# Tuning a minibinder against an ATP-binding cassette domain

The starting design is a helical, 65-residue minibinder with no well-defined position on its target, an ATP-binding cassette domain-containing protein from Pseudomonadota. All structures and changes in binding here come from computation rather than experiment.

Target: MIEATHLYKHFGALTAVRDVSLRAADGRITGLLGPNGAGKSTTLRMLYTVLRPDAGDALIDGHSTVRSPLQAARRLGVLTHGAAIYPNLTARENILYFGALHGLTRAAARERAAELVGLLEMEEFADRRAKGFSQGERVKTALARALVHRPRNLVLDEPTNGLDVIAVRALRRLSRRPSLL

Starting design: SIIDELIEIIKDPDDEALKELVKKYPDNKYLAFFVDRYFEAGIDSKEEIEDFAERLLRIIEEAEQ

Structure prediction before any mutation:
Amino acid sequence: MIEATHLYKHFGALTAVRDVSLRAADGRITGLLGPNGAGKSTTLRMLYTVLRPDAGDALIDGHSTVRSPLQAARRLGVLTHGAAIYPNLTARENILYFGALHGLTRAAARERAAELVGLLEMEEFADRRAKGFSQGERVKTALARALVHRPRNLVLDEPTNGLDVIAVRALRRLSRRPSLL
Amino acid sequence: SIIDELIEIIKDPDDEALKELVKKYPDNKYLAFFVDRYFEAGIDSKEEIEDFAERLLRIIEEAEQ
């Protein structure tokens, strides 16, 4: 579950986020709506734990992004615009690298990567270098990376068309009552 | 040290300095993890870099306790 309560964020005199509350309940897909420049991306960055709110709090499965940022981040997968993957690594190597970042052993990361490759139907390109991947191949690689540490919560920041369907299918197959925002 | 270099980034925010820091300390899992999350987020203002570097400093200090 993702819960944000009265989030505020200022950059100098600019109020980027003013009193934003939201809830992405387990087993539901929740959209963050509003015009560009309404603070959607800034709000999501506070959930990622990379941006500290000036006021309010956000909880990921009950873990505060303010008080326990590492614990909150471990329960969250993130897929951003651009799907920045490492082009000189294979798709499998991209997944293994993020597994190691999350503290998985080599054996655990290999097993998890194989599961994700099967789930996302990546068998034909998993062992090719990511340089030159189609948009679909990049998206699957980035999604597998976001899911390697078994998060119950997934955030999609400006996803391309169809990514939300792929992400929903993958997350529901990997988690009993996922939240997606 | 990672702490000393983060202090310098706080004083003079530069996202290239964050990339170089990760390369210099490749075995620090907290550093690599949060810096990768930062760049995935597409943050590009000096105020945001400063705020992130301060937050990362606190995370690393807490992890070393």

Each variant adds substitutions to the current lead, the best design so far, and is compared with it.

## 1. E47D and E61K

Problem: Sort this helix 4 pair into one of three bins: predicted stronger binder, weaker binder, or no change.

Solution: No change is predicted. Shortening one glutamate and reversing another's charge leaves the binder without a reliable pose, so the starting design stays.

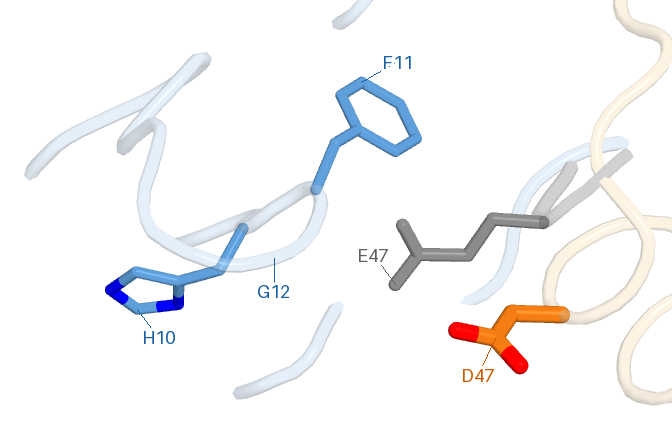
E47D near target His10, Phe11 and Gly12, with the old side chain gray, the new one orange and target residues blue. Throughout, dashed lines are the polar contacts of just the one model drawn; a bond that most other predictions lack is treated as absent in the text.

## 2. I43V

Problem: True or false: with I43V, predicted binding falls below the current lead's.

Solution: False; it is expected to bind about as well. Trimming a carbon from this loop residue leaves the pose unresolved, and Ile43 stays.

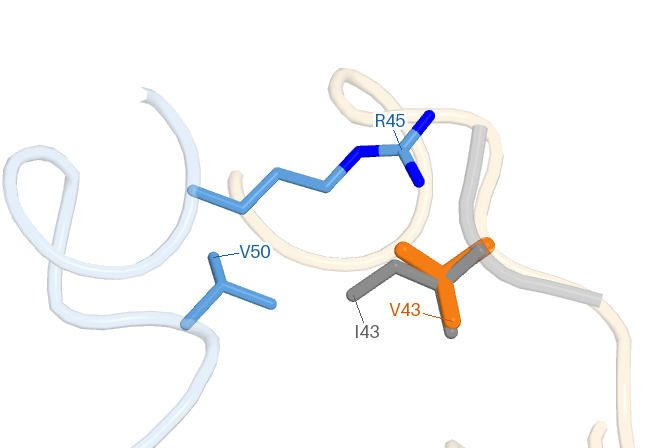
I43V near target Arg45 and Val50.

## 3. E48Q and R55N

Problem: Should these helix 4 substitutions go into affinity maturation?

Solution: Yes; they boost predicted binding, and both carry forward. A defined pose appears. Gln48 rests against target Phe11 and hydrogen-bonds to Arg45, while Asn55 hydrogen-bonds to the target's Thr49 backbone and touches Arg52. Removing a positive charge near Arg52 may help, but the credit cannot be divided.

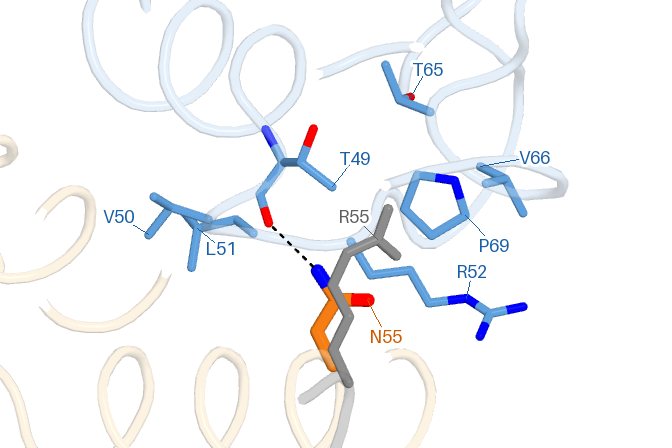
R55N beside target Thr49, Val50, Leu51 and Arg52.

## 4. F34K

Problem: Does F34K belong under stronger, weaker or unchanged predicted binding?

Solution: Weaker, in the prediction. Phe34, on helix 3, lies against target Thr49 and Leu70. With lysine the pose becomes uncertain, probably because a flexible, charged chain replaces the hydrophobic ring poorly. Phe34 stays.

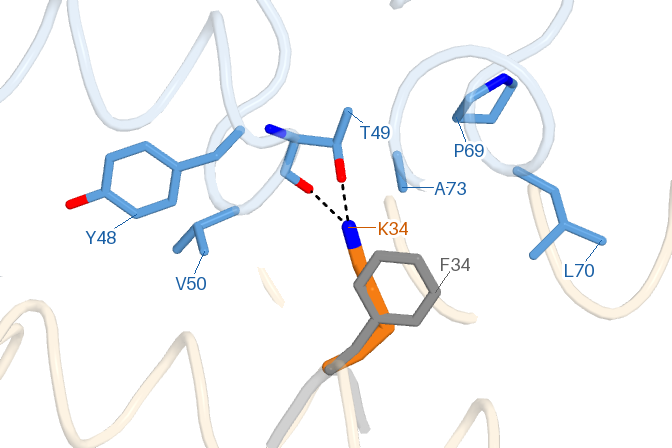
F34K near target Thr49, Leu70 and Ala73.

## 5. E62K

Problem: True or false: E62K is expected to bind less well than the current lead.

Solution: False; modelled binding is about equal. Glu62, late in helix 4, only grazes target Arg67. Lysine hydrogen-bonds to that residue's backbone, though positive charge near an arginine may offset the benefit. The lead is unchanged.

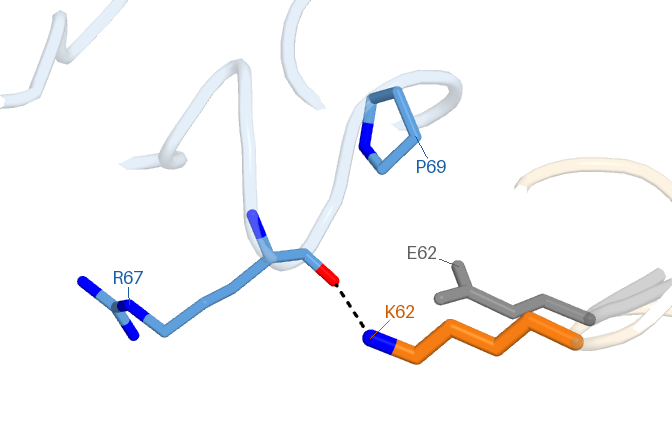
E62K beside target Arg67 and Pro69.

## 6. F34H and R58V

Problem: Does this pair belong in the maturation round?

Solution: No; it undermines predicted binding. The lead has Phe34 against target Thr49 and Leu70, and Arg58 on helix 4 hydrogen-bonded to the target's Val66 backbone, despite lying against the like-charged Arg52. The variant has no dependable pose. Histidine's polarity or valine's short reach could be responsible.

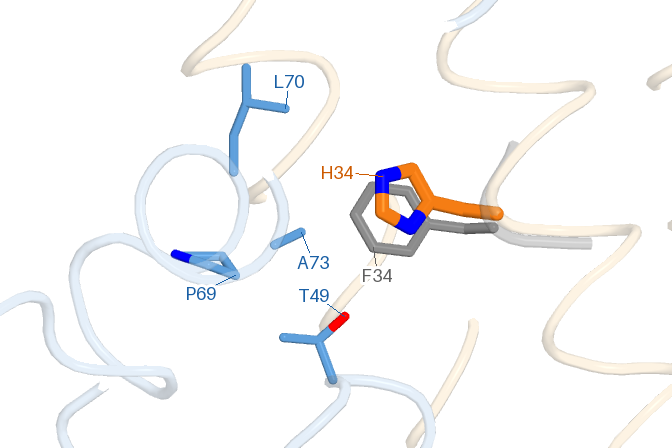
F34H near target Thr49, Pro69 and Leu70.

## 7. Y30N and D36A

Problem: Bin this helix 3 pair: stronger, weaker or unchanged predicted binding?

Solution: A stronger predicted binder, and the new lead. Asn30 touches target Leu70, as tyrosine did. Ala36 still meets target Phe98 but gives up aspartate's hydrogen bond to Tyr86 and salt bridge with Arg145. Binder Glu40 now leans on Arg145 and Gln48 on target Leu51, while Phe34 leaves Thr49. Removing charge beside Phe98 may help, though neither substitution is isolated.

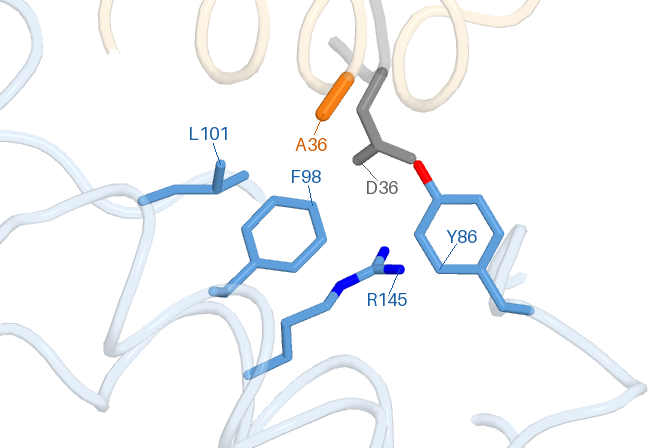
D36A among target Tyr86, Phe98, Leu101 and Arg145.

## 8. A32F

Problem: True or false: with A32F, modelled binding no longer matches the current lead's.

Solution: True; it is predicted to bind far less well. Ala32, on helix 3, brushes target Tyr97 and Leu101. Phenylalanine packs against Leu101, which alone doesn't explain the drop; the ring may be too bulky. Alanine stays.

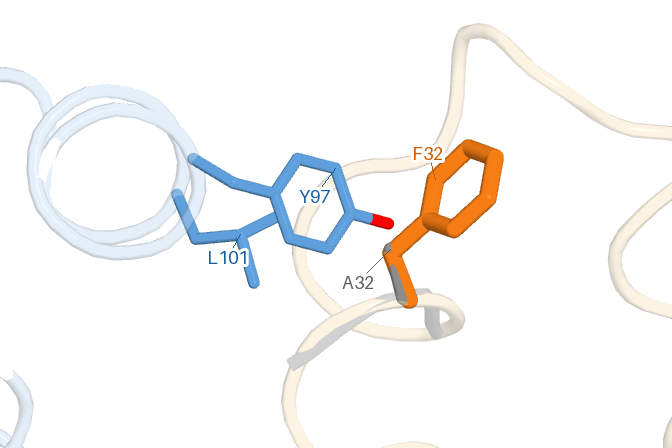
A32F beside target Tyr97 and Leu101.

## 9. G42R and I59D

Problem: Should these two go into affinity maturation?

Solution: No; predicted binding falls sharply. Loop residue Gly42 skims target Arg45, and Ile59 on helix 4 contacts target Pro69. With both charged, no clear pose remains. Arginine may strain the loop, or aspartate may spoil a hydrophobic contact.

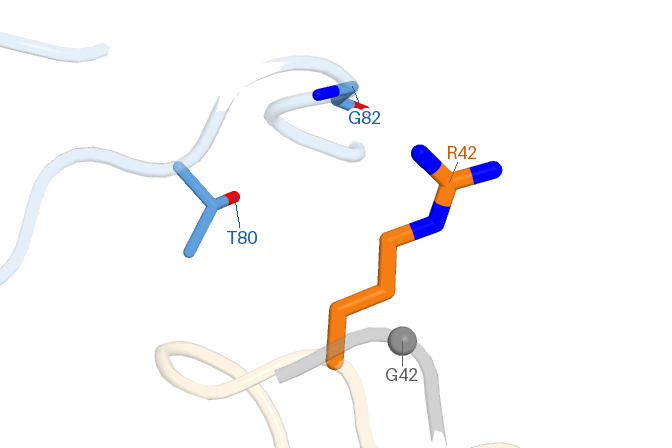
G42R near target Thr80 and Gly82.

## 10. E40D

Problem: Sort E40D by predicted binding: stronger, weaker or no change.

Solution: Stronger, by prediction, so it joins the lead. This helix 3 position keeps its backbone hydrogen bond to target Thr80 and salt bridge with Arg145. Aspartate trades packing against Phe98 and Arg145 for contact with Ala83 and a hydrogen bond to Ala84's backbone. The shorter acid seems to fit this target loop better. Binder Phe34 also regains Thr49.

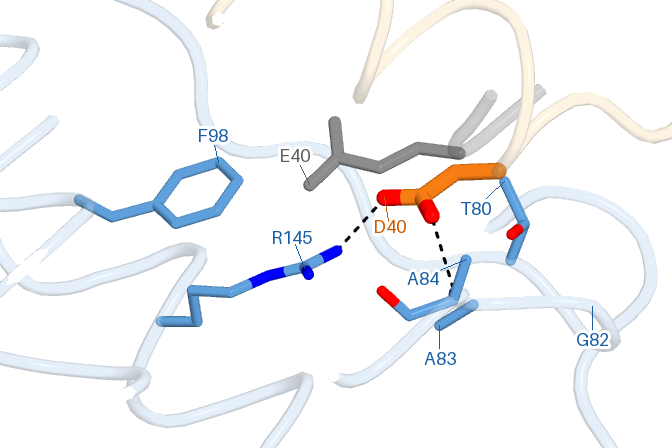
E40D among target Thr80, Ala83, Ala84 and Arg145.

## 11. R37M and D40Y

Problem: True or false: this helix 3 pair lowers predicted affinity.

Solution: True, and the computed drop is large. Met37 keeps arginine's contacts with target Tyr48 and Val78, but loses Val50 and the hydrogen bond to Leu76's backbone. Tyr40 packs widely and hydrogen-bonds to target Arg145, but forfeits the salt bridge and Ala84 hydrogen bond. Either polar loss could matter; both substitutions are dropped.

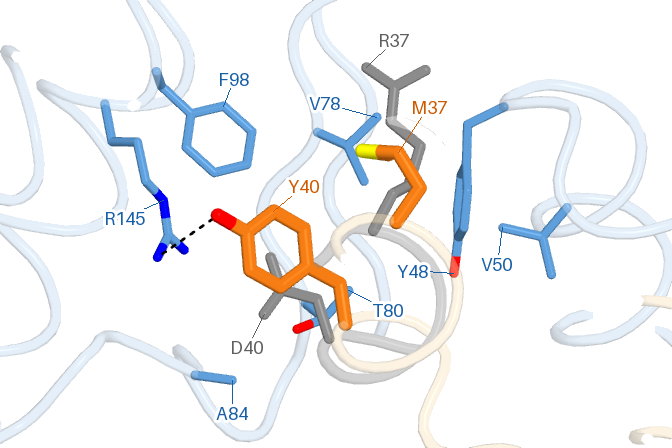
R37M and D40Y near target Tyr48, Val78, Ala84 and Arg145.

## 12. N55I

Problem: Should N55I enter the maturation round?

Solution: Optional; predicted binding seems unaffected. Isoleucine exchanges the hydrogen bond to target Thr49 for packing along Thr49 through Arg52. Binder Asp51 and Arg58 gain contacts while Phe34 and Ala41 lose some, so the trades may cancel. Asn55 stays.

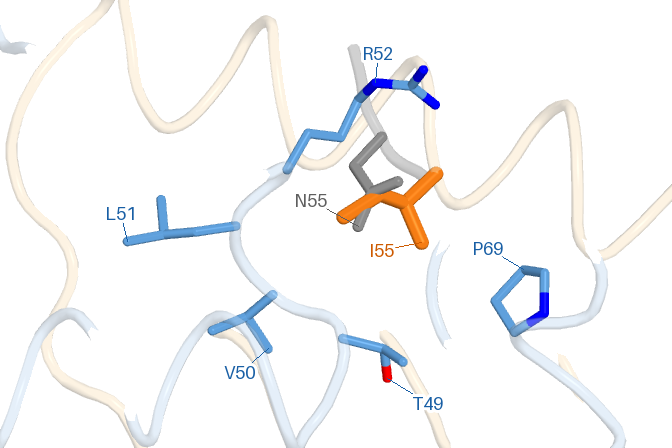
N55I along target Thr49, Val50, Leu51 and Arg52.

## 13. I59S

Problem: Which bin suits I59S: stronger, weaker or unchanged predicted binding?

Solution: A much weaker predicted binder. Ile59 covers target Pro69 and Leu70, whereas serine hardly reaches Pro69, and binder Phe34 slips off Thr49. Serine is probably too small and polar for this patch, so isoleucine remains.

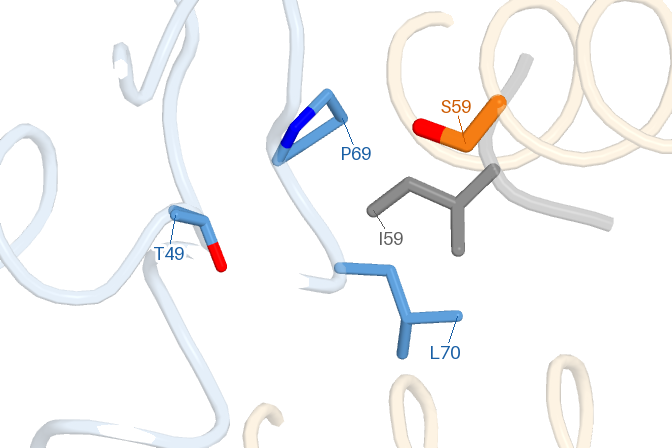
I59S near target Thr49, Pro69 and Leu70.

## 14. D40E and I59R

Problem: True or false: this pair is expected to bind less well than the current lead.

Solution: True; modelled binding is far weaker, and the lead holds. Glu40 keeps the salt bridge but loses target Ala83 and Ala84, undoing an earlier gain. Arg59 hydrogen-bonds to the target's Thr49 backbone, yet leaves Leu70 and brings charge against Pro69. Both plausibly contribute.

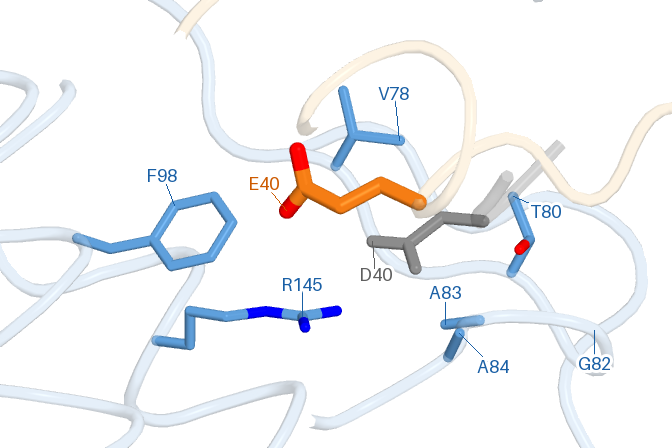
D40E among target Thr80, Ala84, Phe98 and Arg145.

## 15. D40K and F52Y

Problem: Should this pair go into affinity maturation?

Solution: No; it badly undermines predicted binding. Tyr52, on helix 4, touches target Val50 just as phenylalanine did. Lys40 makes no lasting contact, and the binder shifts, losing its hold on target Leu101 and Tyr48. Charge reversal near target Arg145 is the likelier cause, though it isn't tested alone.

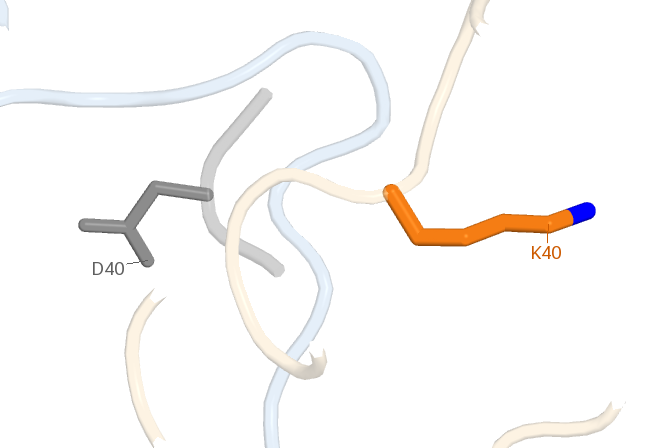
D40K, with the old binder laid onto the new pose and no target residue close enough to draw.

## 16. E62Q

Problem: Place E62Q in a bin: stronger, weaker or unchanged predicted binding.

Solution: A stronger predicted binder, which becomes the lead. Glutamate only skirts target Arg67 and Pro69; glutamine hydrogen-bonds to Arg67's backbone. Lysine made that bond in an earlier lead without benefit, so glutamine's advantage may be its neutrality.

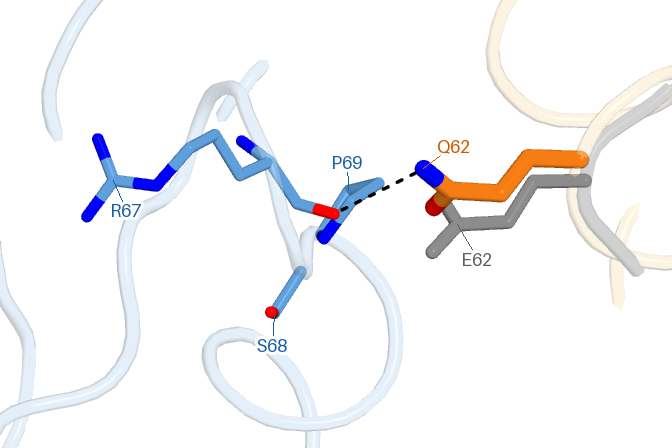
E62Q beside target Arg67, Ser68 and Pro69.

## 17. I59F

Problem: True or false: I59F is modelled to bind less well than the current lead.

Solution: True, by a wide predicted margin. The ring keeps target Pro69 and adds Thr49, but binder Phe34 loses Ala73 and Gln62 loses its hydrogen bond. Since serine also fares badly, this spot seems to need isoleucine's size and shape. Ile59 stays.

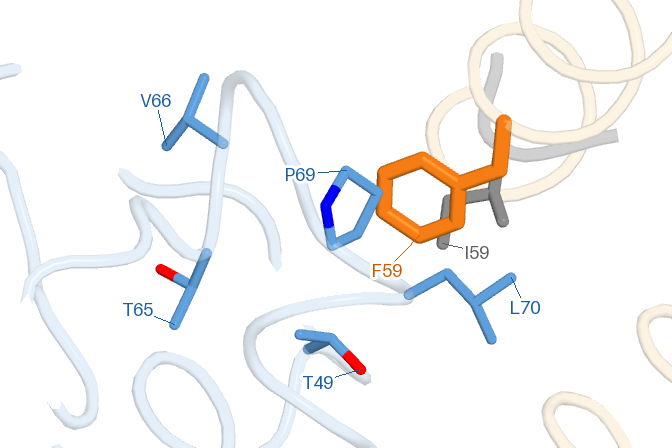
I59F among target Thr49, Pro69 and Leu70.

## 18. I43N and A63M

Problem: Do these substitutions belong in affinity maturation?

Solution: No; expected binding is far weaker. Ile43 packs against target Arg45 and Leu51, while asparagine only brushes Arg45, and binder Asp51 loses Leu51 and Arg52. Met63, on helix 4, contacts target Leu70 more fully than alanine did. Lost loop packing may be the cause, but methionine's bulk cannot be excluded.

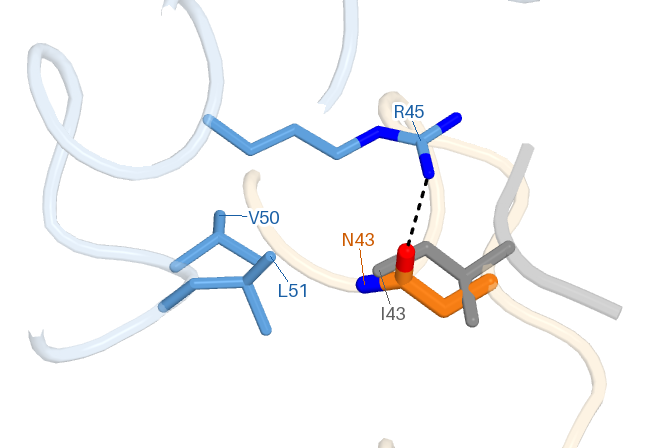
I43N near target Arg45, Val50 and Leu51.

## What this target wants

The best design, from variant 16, carries Y30N, D36A, E40D, E48Q, R55N and E62Q. It has a confident modelled interface and far stronger predicted binding than the start.

Final design: SIIDELIEIIKDPDDEALKELVKKYPDNKNLAFFVARYFDAGIDSKEQIEDFAENLLRIIEQAEQ

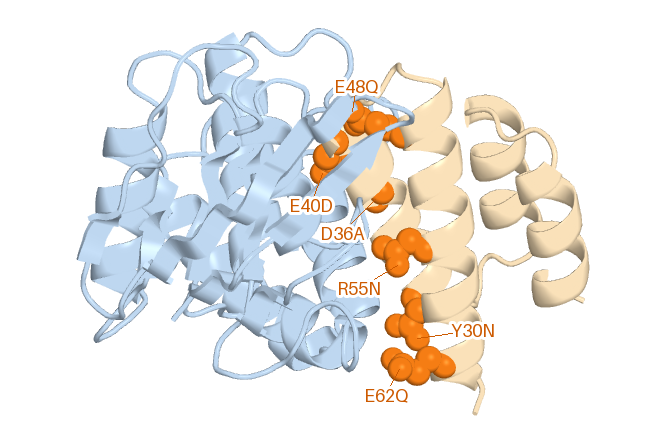
The final complex, with the target pale blue, the binder pale orange and side chains that differ from the start as orange spheres.

On binder helix 3, the predictions favor small residues at 32 and 36, hydrophobic Phe34 against target Leu70, and a short acid at 40 linking target Ala84 and Arg145. Phe33, never varied, also packs broadly, and Arg37 hydrogen-bonds to the target's Leu76 backbone.

In the loop and helix 4, they favor isoleucine at 43 and 59, and neutral amides at 48, 55 and 62 that hydrogen-bond to the target, although 55 also accepts isoleucine.

The predictions argue against lysine at 34, a ring at 32, and serine or phenylalanine at 59. Paired substitutions also caution against charge at 59, asparagine at 43, and bulk or positive charge at 40.